User: The target is a BRCT domain-containing protein from Flavobacteriaceae bacterium.

Target sequence: MNTKESLQGKAIVISGVFEKYSRKELKAIIGEGGGKASSSISKNTSFILAGDKMGPNKKLKAEELNIEMIGEEEFIKKYI

Starting nanobody, numbered sequentially: QVQLQESGGGLVQAGGSLRLSCAASGTISRFIPMGWYRQAPGKQREWVAGILLRVFPKYADFVKGRFTISRDNAKNTVFLQMNSLKPEDTAVYYCNRYDRSTGEGEGPWGKGTQVTVSS

Here is the predicted structure of the unmutated complex.
């Protein structure tokens, strides 16, 4: 059973450092899936792909805008 | 579960070239890292090369400059172009999906394809 979700149309902020993929690789995966990687959190952000060393200002902004944060393992399970 | 079948092996003189193919029985997501492995008699299977999407290849140190991994998503096929082959490249070659951080194969192993390099 393929349970993978689609990246099509998703606006994703990549923040922090990751274990399995580089930020460049994650950006390419998102683009190949029809999404957009951006550096800025806005109310149009679908979710934040959060790695280690995510800065406190981005974390605070995500909480203020009620933007979901997911880690690398969850991203892989959902989309890859 | 997608089935993988390796082909393209054979007997070749040292310095020669071979192109291995890894055909899938169904669609392999272009997001899944795919890799090549090899196993010589009496040795453990070792990672040779891997590719993410079509543009992020990685190679084991012993390969540097001699082999090129590629994939064709329309054909559900991954390739290994092997140039400047040496007798120490003699092994059964396998493809598999793999964990990009550990290099370990994550799916079932196929029968592989024998590569024999004569001096």
């Amino acid at each position: 059973m393929n349970t993978k979700e689609s990246l099509q149309g998703k606006a994703i902020v990549i923040s922090g450092v990751f274990e399995k993929y580089s930020r460049k690789e994650l950006k390419a995966i998102i683009g190949e899936g029809g999404g957009k990687a951006s550096s800025s959190i806005s109310k149009n952000t679908s979710f934040i792909l959060a790695g280690d060393k995510m800065g406190p200002n981005k974390k605070l902004k995500a909480e203020e805008l009620n933007i979901e944060m997911i880690g690398e393992e969850e991203f892989i399970k959902k989309y890859i | 579960q997608v089935q993988l079948q390796e082909s393209g092996g054979g007997l070749v003189q040292a310095g020669g070239s071979l192109r291995l193919s890894c055909a899938a029985s169904g669609t392999i997501s272009r997001f899944i890292p795919m890799g090549w492995y090899r196993q010589a008699p009496g040795k453990q299977r070792e990672w040779v090369a891997g590719i993410l999407l079509r543009v992020f290849p990685k190679y084991a140190d012993f390969v540097k400059g001699r082999f090129t991994i590629s994939r064709d998503n329309a054909k559900n096929t991954v390739f290994l172009q092997m140039n400047s082959l040496k007798p120490e490249d003699t092994a059964v070659y396998y493809c598999n999906r793999y964990d990009r951080s550990t290099g370990e194969g994550e799916g079932p192993w196929g029968k592989g394809t024998q590569v024999t390099v004569s001096s």

Advisor: All structures and outcomes here are computational predictions, and none comes from a binding assay.

User: What does R30→N/R100→M do to the nanobody?

Advisor: This variant is expected to hurt. In CDR1, R30 forms a salt bridge with the target's E32 and hydrogen-bonds to its backbone, while R100 in CDR3 pairs with the target's E25. Neutral replacements cannot form salt bridges, which may be why no reliable complex emerges. The starting design remains the parent sequence.

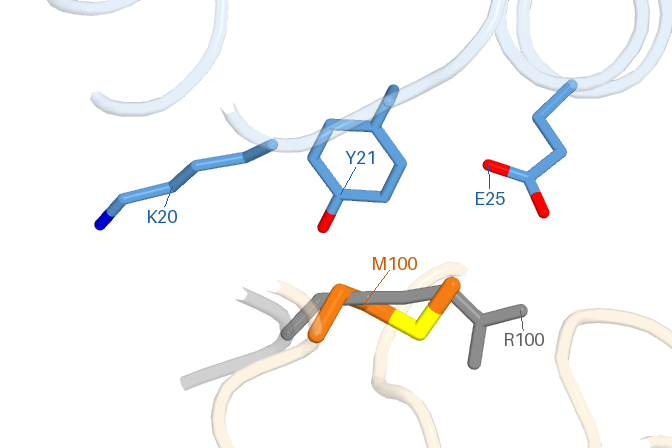
R100→M near the target's K20, Y21 and E25, with the old side chain gray, the new one orange and target residues blue. Dashes in these pictures mark polar contacts in a single prediction; the description keeps to bonds found in a majority of the models.

User: And I32→Q/L52→F?

Advisor: The pair is predicted to be advantageous and enters the parent sequence. Position 32 in CDR1 has no steady contact either way. In CDR2, F52 keeps leucine's contacts with the target's Y21 and I29 but not E25, and R54 gains a salt bridge to the target's E32. Meanwhile, F31 leaves the target's G33, and D99 and S101 leave its K20. The aromatic ring may suit the nonpolar patch, but neither swap can be credited alone.

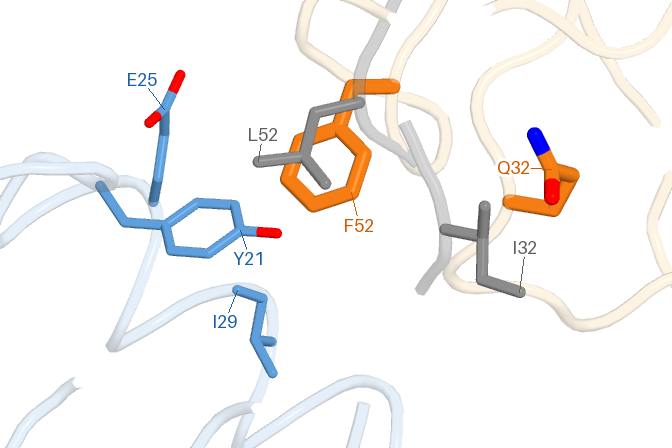
L52→F and I32→Q, with the target's Y21, E25 and I29.

User: How does F31→L/E106→L fare?

Advisor: It is expected to hurt badly. F31 in CDR1 rests against the target's I29, E32 and I80, whereas E106 in CDR3 has no steady partner. The variant cannot be placed with confidence. Leucine may fill less space than the ring in this setting, though the CDR3 swap could also matter.

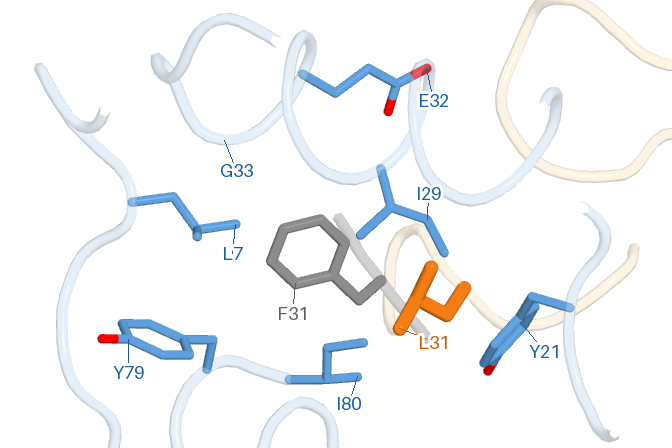
F31→L among the target's L7, Y21, I29, E32, G33, Y79 and I80.

User: What about F31→L/F56→Y?

Advisor: The prediction is strongly damaging. F56 in CDR2 lies along the target's helix at K24, E25 and A28, and tyrosine adds a hydroxyl there. No dependable binding mode appears. Sharing F31→L with the previous variant casts suspicion on that swap in this parent sequence, without isolating it.

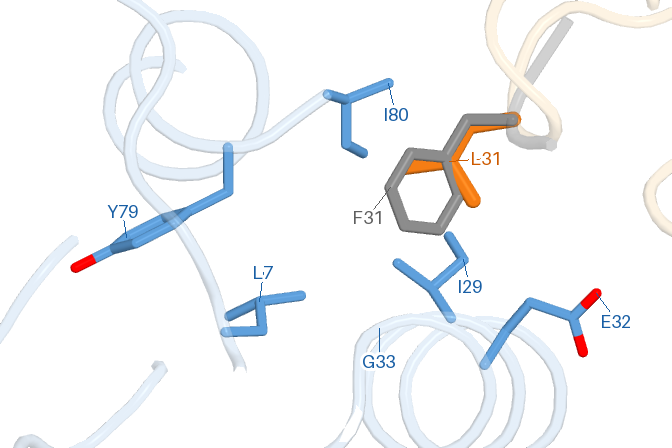
F31→L beside the target's L7, I29, E32, G33, Y79 and I80.

User: Suppose the swaps are F31→N/F52→Y/R54→I/F56→L.

Advisor: Together they are expected to hurt greatly. Polar groups arrive at 31 and 52, both facing the target's nonpolar I29. Position 56 loses its ring, and isoleucine cannot replace R54's salt bridge to the target's E32. Any of these could explain why the variant has no convincing fit.

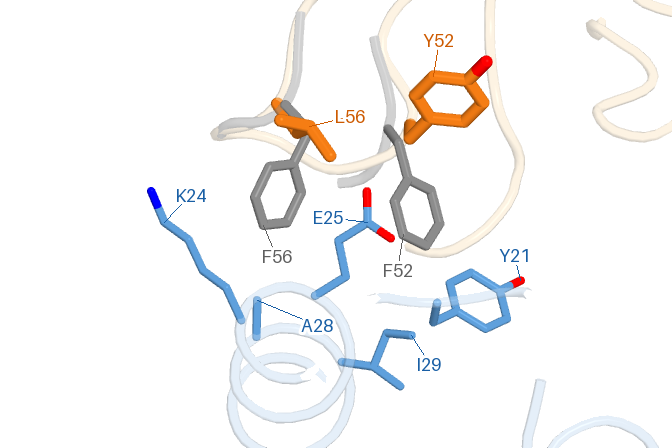
F56→L and F52→Y laid onto the earlier design's pose, with the target's Y21, K24, E25, A28 and I29.

User: How about F31→Y/L53→F/R54→Q/F56→L?

Advisor: This set is predicted to be very damaging. L53 in CDR2 sits against the target's A28, I29 and E32, where a ring may be too bulky. Position 31 also gains a hydroxyl, 54 loses its charge and 56 shrinks. With the placement uncertain, these effects cannot be separated.

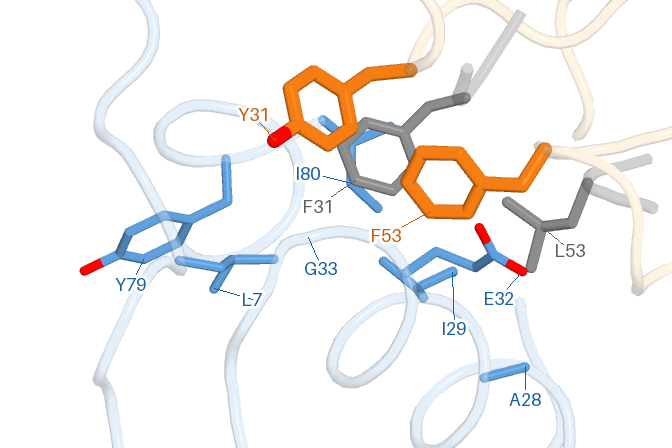
F31→Y and L53→F, with the target's L7, A28, I29, E32, G33, Y79 and I80.

User: What happens with F56→D/R100→M?

Advisor: It is expected to hurt severely. Aspartate replaces a broad nonpolar surface with a negative charge near the target's acidic E25. Methionine removes the arginine that pairs with that same glutamate and touches the target's Y21. Repulsion and lost packing plausibly account for the lack of a trustworthy complex.

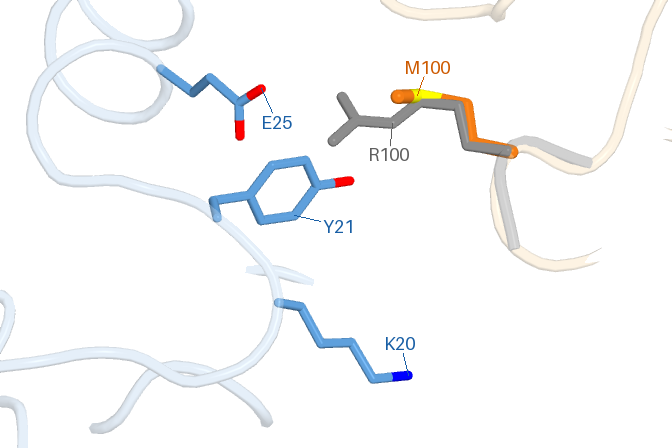
R100→M laid onto the earlier design's pose, near the target's K20, Y21 and E25.

User: And R30→Y/F31→Y/F52→L/L53→W?

Advisor: These swaps are predicted to be highly damaging, and the variant finds no clear position. Tyrosine cannot reproduce R30's salt bridge to the target's E32, and the larger residues at 31 and 53 may crowd the helix around the target's I29. Position 52 simply returns to its starting leucine.

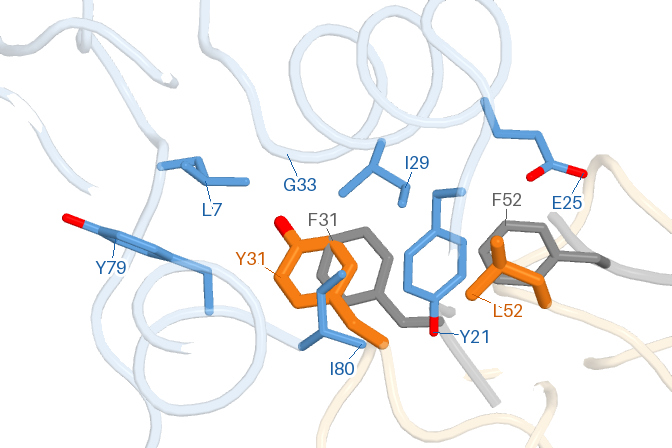
F31→Y and F52→L, with the target's L7, Y21, E25, I29, G33, Y79 and I80.

User: What is the prediction for L53→M/R54→P?

Advisor: They are expected to hurt a great deal. Methionine keeps 53 nonpolar but changes its shape against the target's A28 and I29. Proline removes R54's pairing with the target's E32 and restricts the backbone, so a distorted CDR2 might explain why no reliable pose forms.

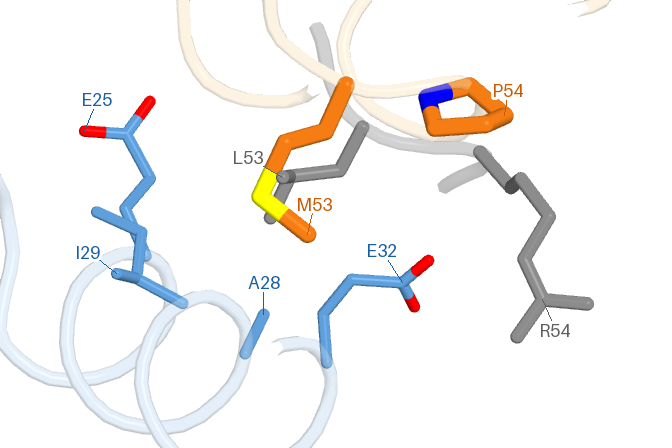
L53→M and R54→P beside the target's E25, A28, I29 and E32.

User: How does I28→T/F31→L/F52→L/G105→A do?

Advisor: It is expected to help, and becomes the parent sequence. L31 keeps the target's I29 and E32 and trades its I80 for G33, while L52 regains the target's E25. P33 returns to the target's Y21, and D99 and S101 to its K20. Positions 28 in CDR1 and 105 in CDR3 have no steady contacts before or after.

The earlier L31 variants both carry F52. Since 31 and 52 each touch the target's I29, they may need to fit as a pair, although the accompanying swaps differ too.

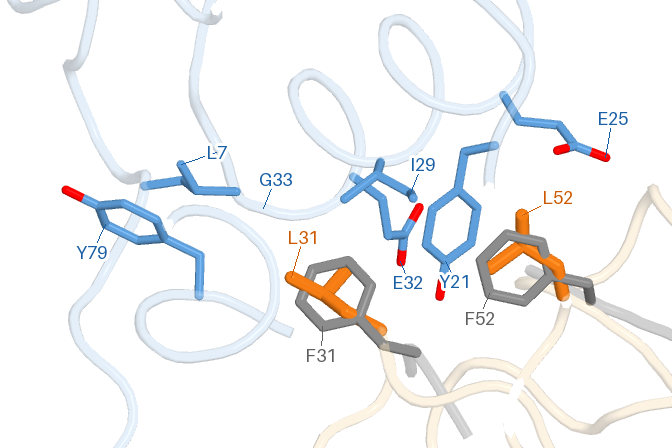
F31→L and F52→L, with the target's L7, Y21, E25, I29, E32, G33 and Y79.

User: What does L53→F/R100→S do?

Advisor: It is predicted to be severely damaging, with no credible arrangement of the complex. A ring again replaces the leucine against the target's A28, I29 and E32, possibly crowding the helix. Serine is also too short to reproduce R100's contacts with the target's Y21 and E25.

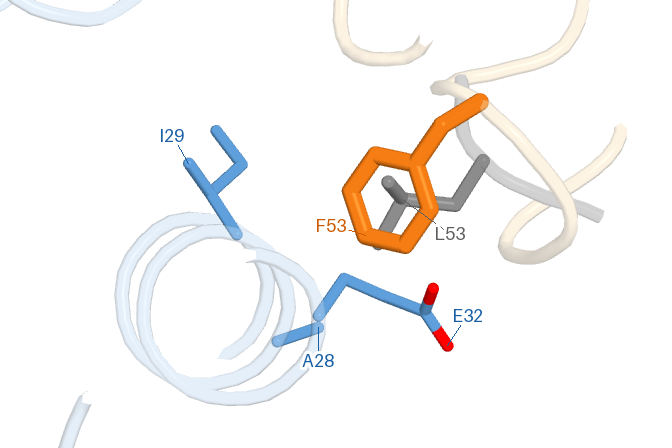
L53→F next to the target's A28, I29 and E32.

User: And T27→F/L31→V/L52→I/F56→K?

Advisor: This variant is expected to hurt badly and cannot be positioned reliably. T27 in CDR1, which touches the target's N2, grows much larger. Valine and isoleucine branch close to the backbone and may meet the target's I29 less well than the leucines. Lysine at 56 puts a positive charge near the target's K24.

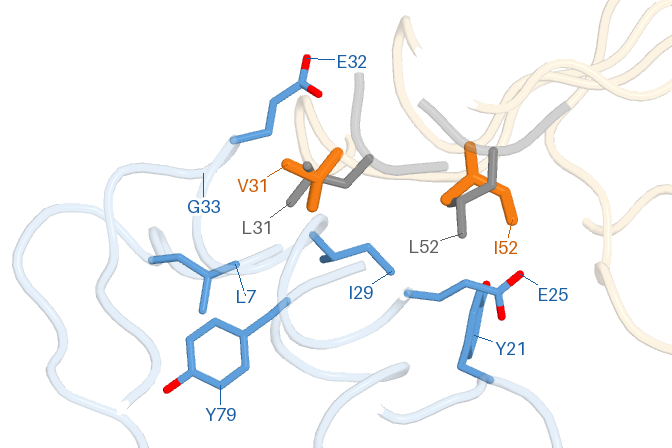
L31→V and L52→I, with the target's L7, Y21, E25, I29, E32, G33 and Y79.

User: What about R54→T/Y98→S/S101→L/T102→G?

Advisor: The combination is predicted to be advantageous and is carried forward. R54 no longer has a steady contact in the parent sequence, and threonine makes none. The same holds at 98 and 102 in CDR3. L101 touches the target's K20 as serine does, perhaps suiting the lysine's hydrocarbon stem better. However, L53 loses the target's I29 and R100 loses its Y21, so the contacts do not clearly explain the gain.

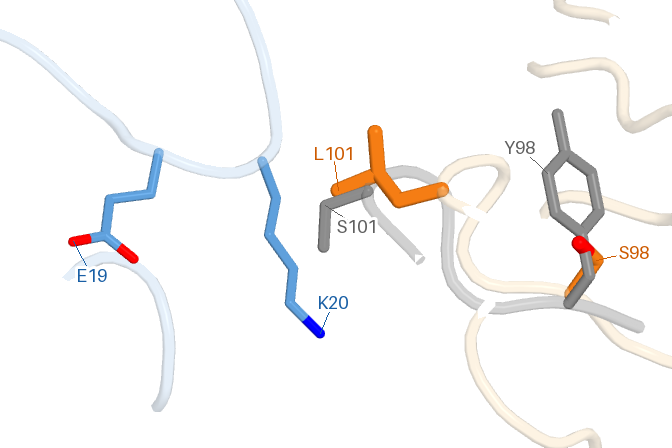
S101→L and Y98→S, with the target's E19 and K20.

User: How does R30→D/P33→R/L52→I/F56→S turn out?

Advisor: It is predicted to be very damaging. Aspartate at 30 probably repels the target's E32, and a long arginine replaces the compact CDR1 proline against the target's Y21. Position 52 changes shape, and serine gives up F56's broad contact with the helix. No dependable pose results.

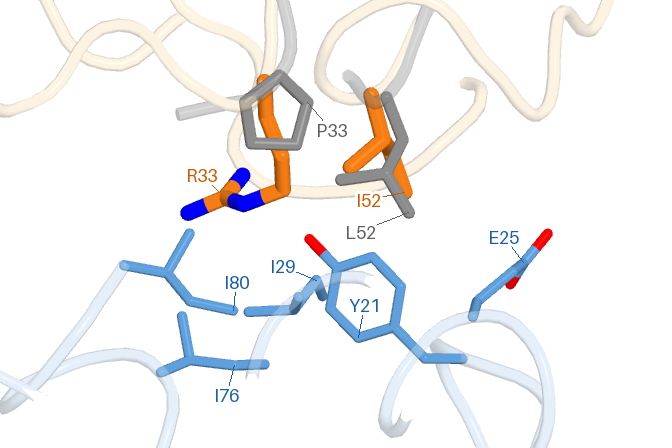
L52→I and P33→R laid onto the earlier design's pose, with the target's Y21, E25, I29, I76 and I80.

User: And L31→K/P33→V/L52→V/R100→E?

Advisor: These are expected to hurt greatly, leaving the placement in doubt. Lysine brings charge to the target's nonpolar I29, and the valines alter both contacts with its Y21. Glutamate at 100 could turn attraction to the target's E25 into repulsion.

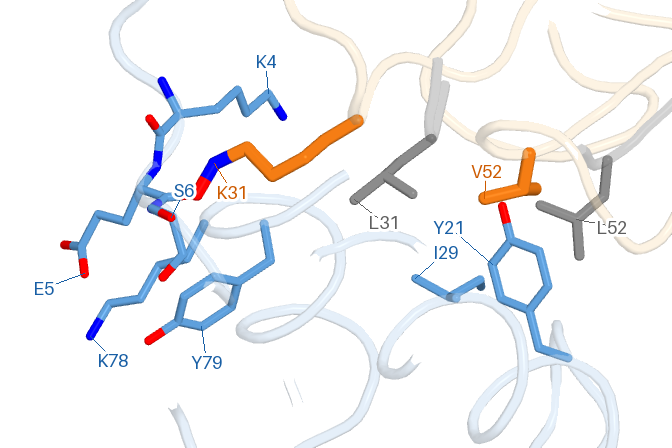
L31→K and L52→V, with the target's K4, E5, S6, Y21, I29, K78 and Y79.

User: What comes of R30→K/L52→F?

Advisor: The pair is predicted to be strongly damaging. Lysine keeps the charge but may not reach both the side chain and backbone of the target's E32 as arginine does. The variant also reunites F52 with L31, and like the earlier variants with that pairing, it yields no convincing complex. Either swap could be responsible.

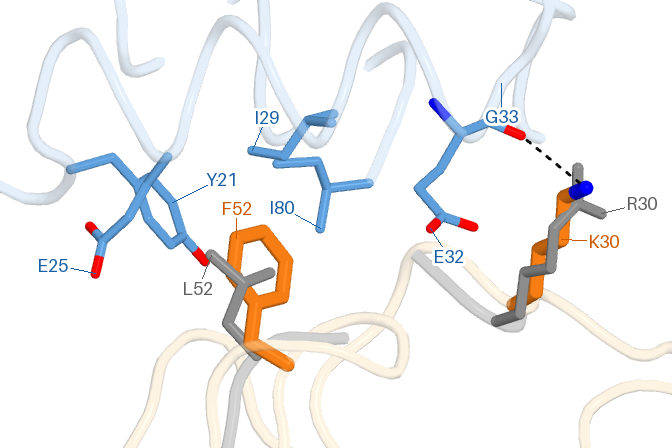
L52→F and R30→K, with the target's Y21, E25, I29, E32, G33 and I80.

User: What does P57→T/E104→R do?

Advisor: It is expected to help, and both swaps are kept. Neither 57 in CDR2 nor 104 in CDR3 has a steady target contact before or after. Elsewhere, S29 gains a hydrogen bond to the backbone of the target's I80, Q32 settles against that residue, and framework K75 reaches the target's E32. R100 loses its salt bridge to the target's E25, and L101 leaves its K20. The effect seems indirect, perhaps through loop shape or overall charge.

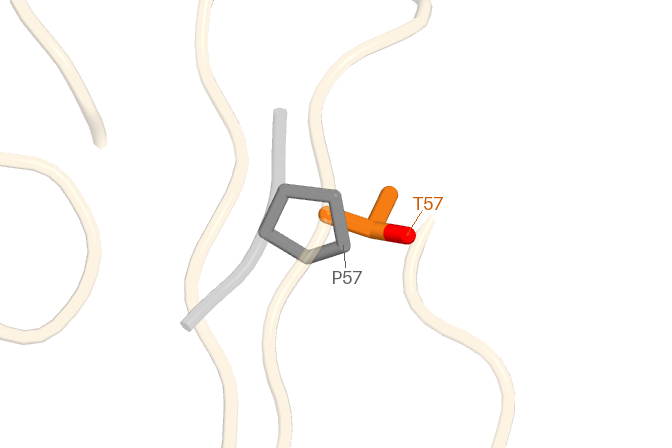
P57→T, with no target residue close enough to be drawn.

User: Which design is best overall?

Advisor: That last variant, which is predicted to be far better than the start and has a confidently modelled interface.

Its sequence: QVQLQESGGGLVQAGGSLRLSCAASGTTSRLQPMGWYRQAPGKQREWVAGILLTVFTKYADFVKGRFTISRDNAKNTVFLQMNSLKPEDTAVYYCNRSDRLGGRAEGPWGKGTQVTVSS

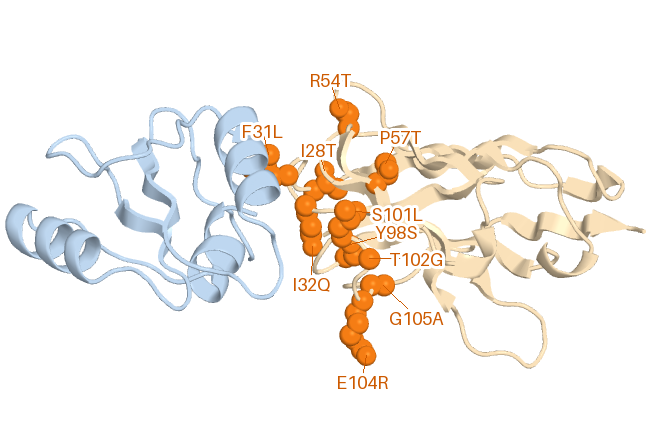
The whole final complex, with the target pale blue, the binder pale orange and side chains that differ from the start as orange spheres.

User: What does this target want from a binder?

Advisor: The predictions favor nonpolar side chains along the target's helix from K24 to G33 and the nearby Y21. The nanobody supplies leucines at 31, 52 and 53, proline at 33 and phenylalanine at 56. Phenylalanine at 52 appears to suit F31 but not L31.

Around this core, they favor arginine at 30 for the target's E32, backed by a salt bridge from K75, and aspartate at 99 for the target's K20. S29 and Q32 meet the target's C-terminal I80. Every variant replacing R100 fares worse, yet its role is unclear, since it ends up beside the like-charged K20 of the target.

The predictions disfavor polar or charged residues in the core, large rings at 53, valine or isoleucine in place of the core leucines, and acids facing the target's E25 or E32. Because the swaps always come in groups, these preferences are inferences, and the gains suggest that loop positions without steady contacts are also worth varying.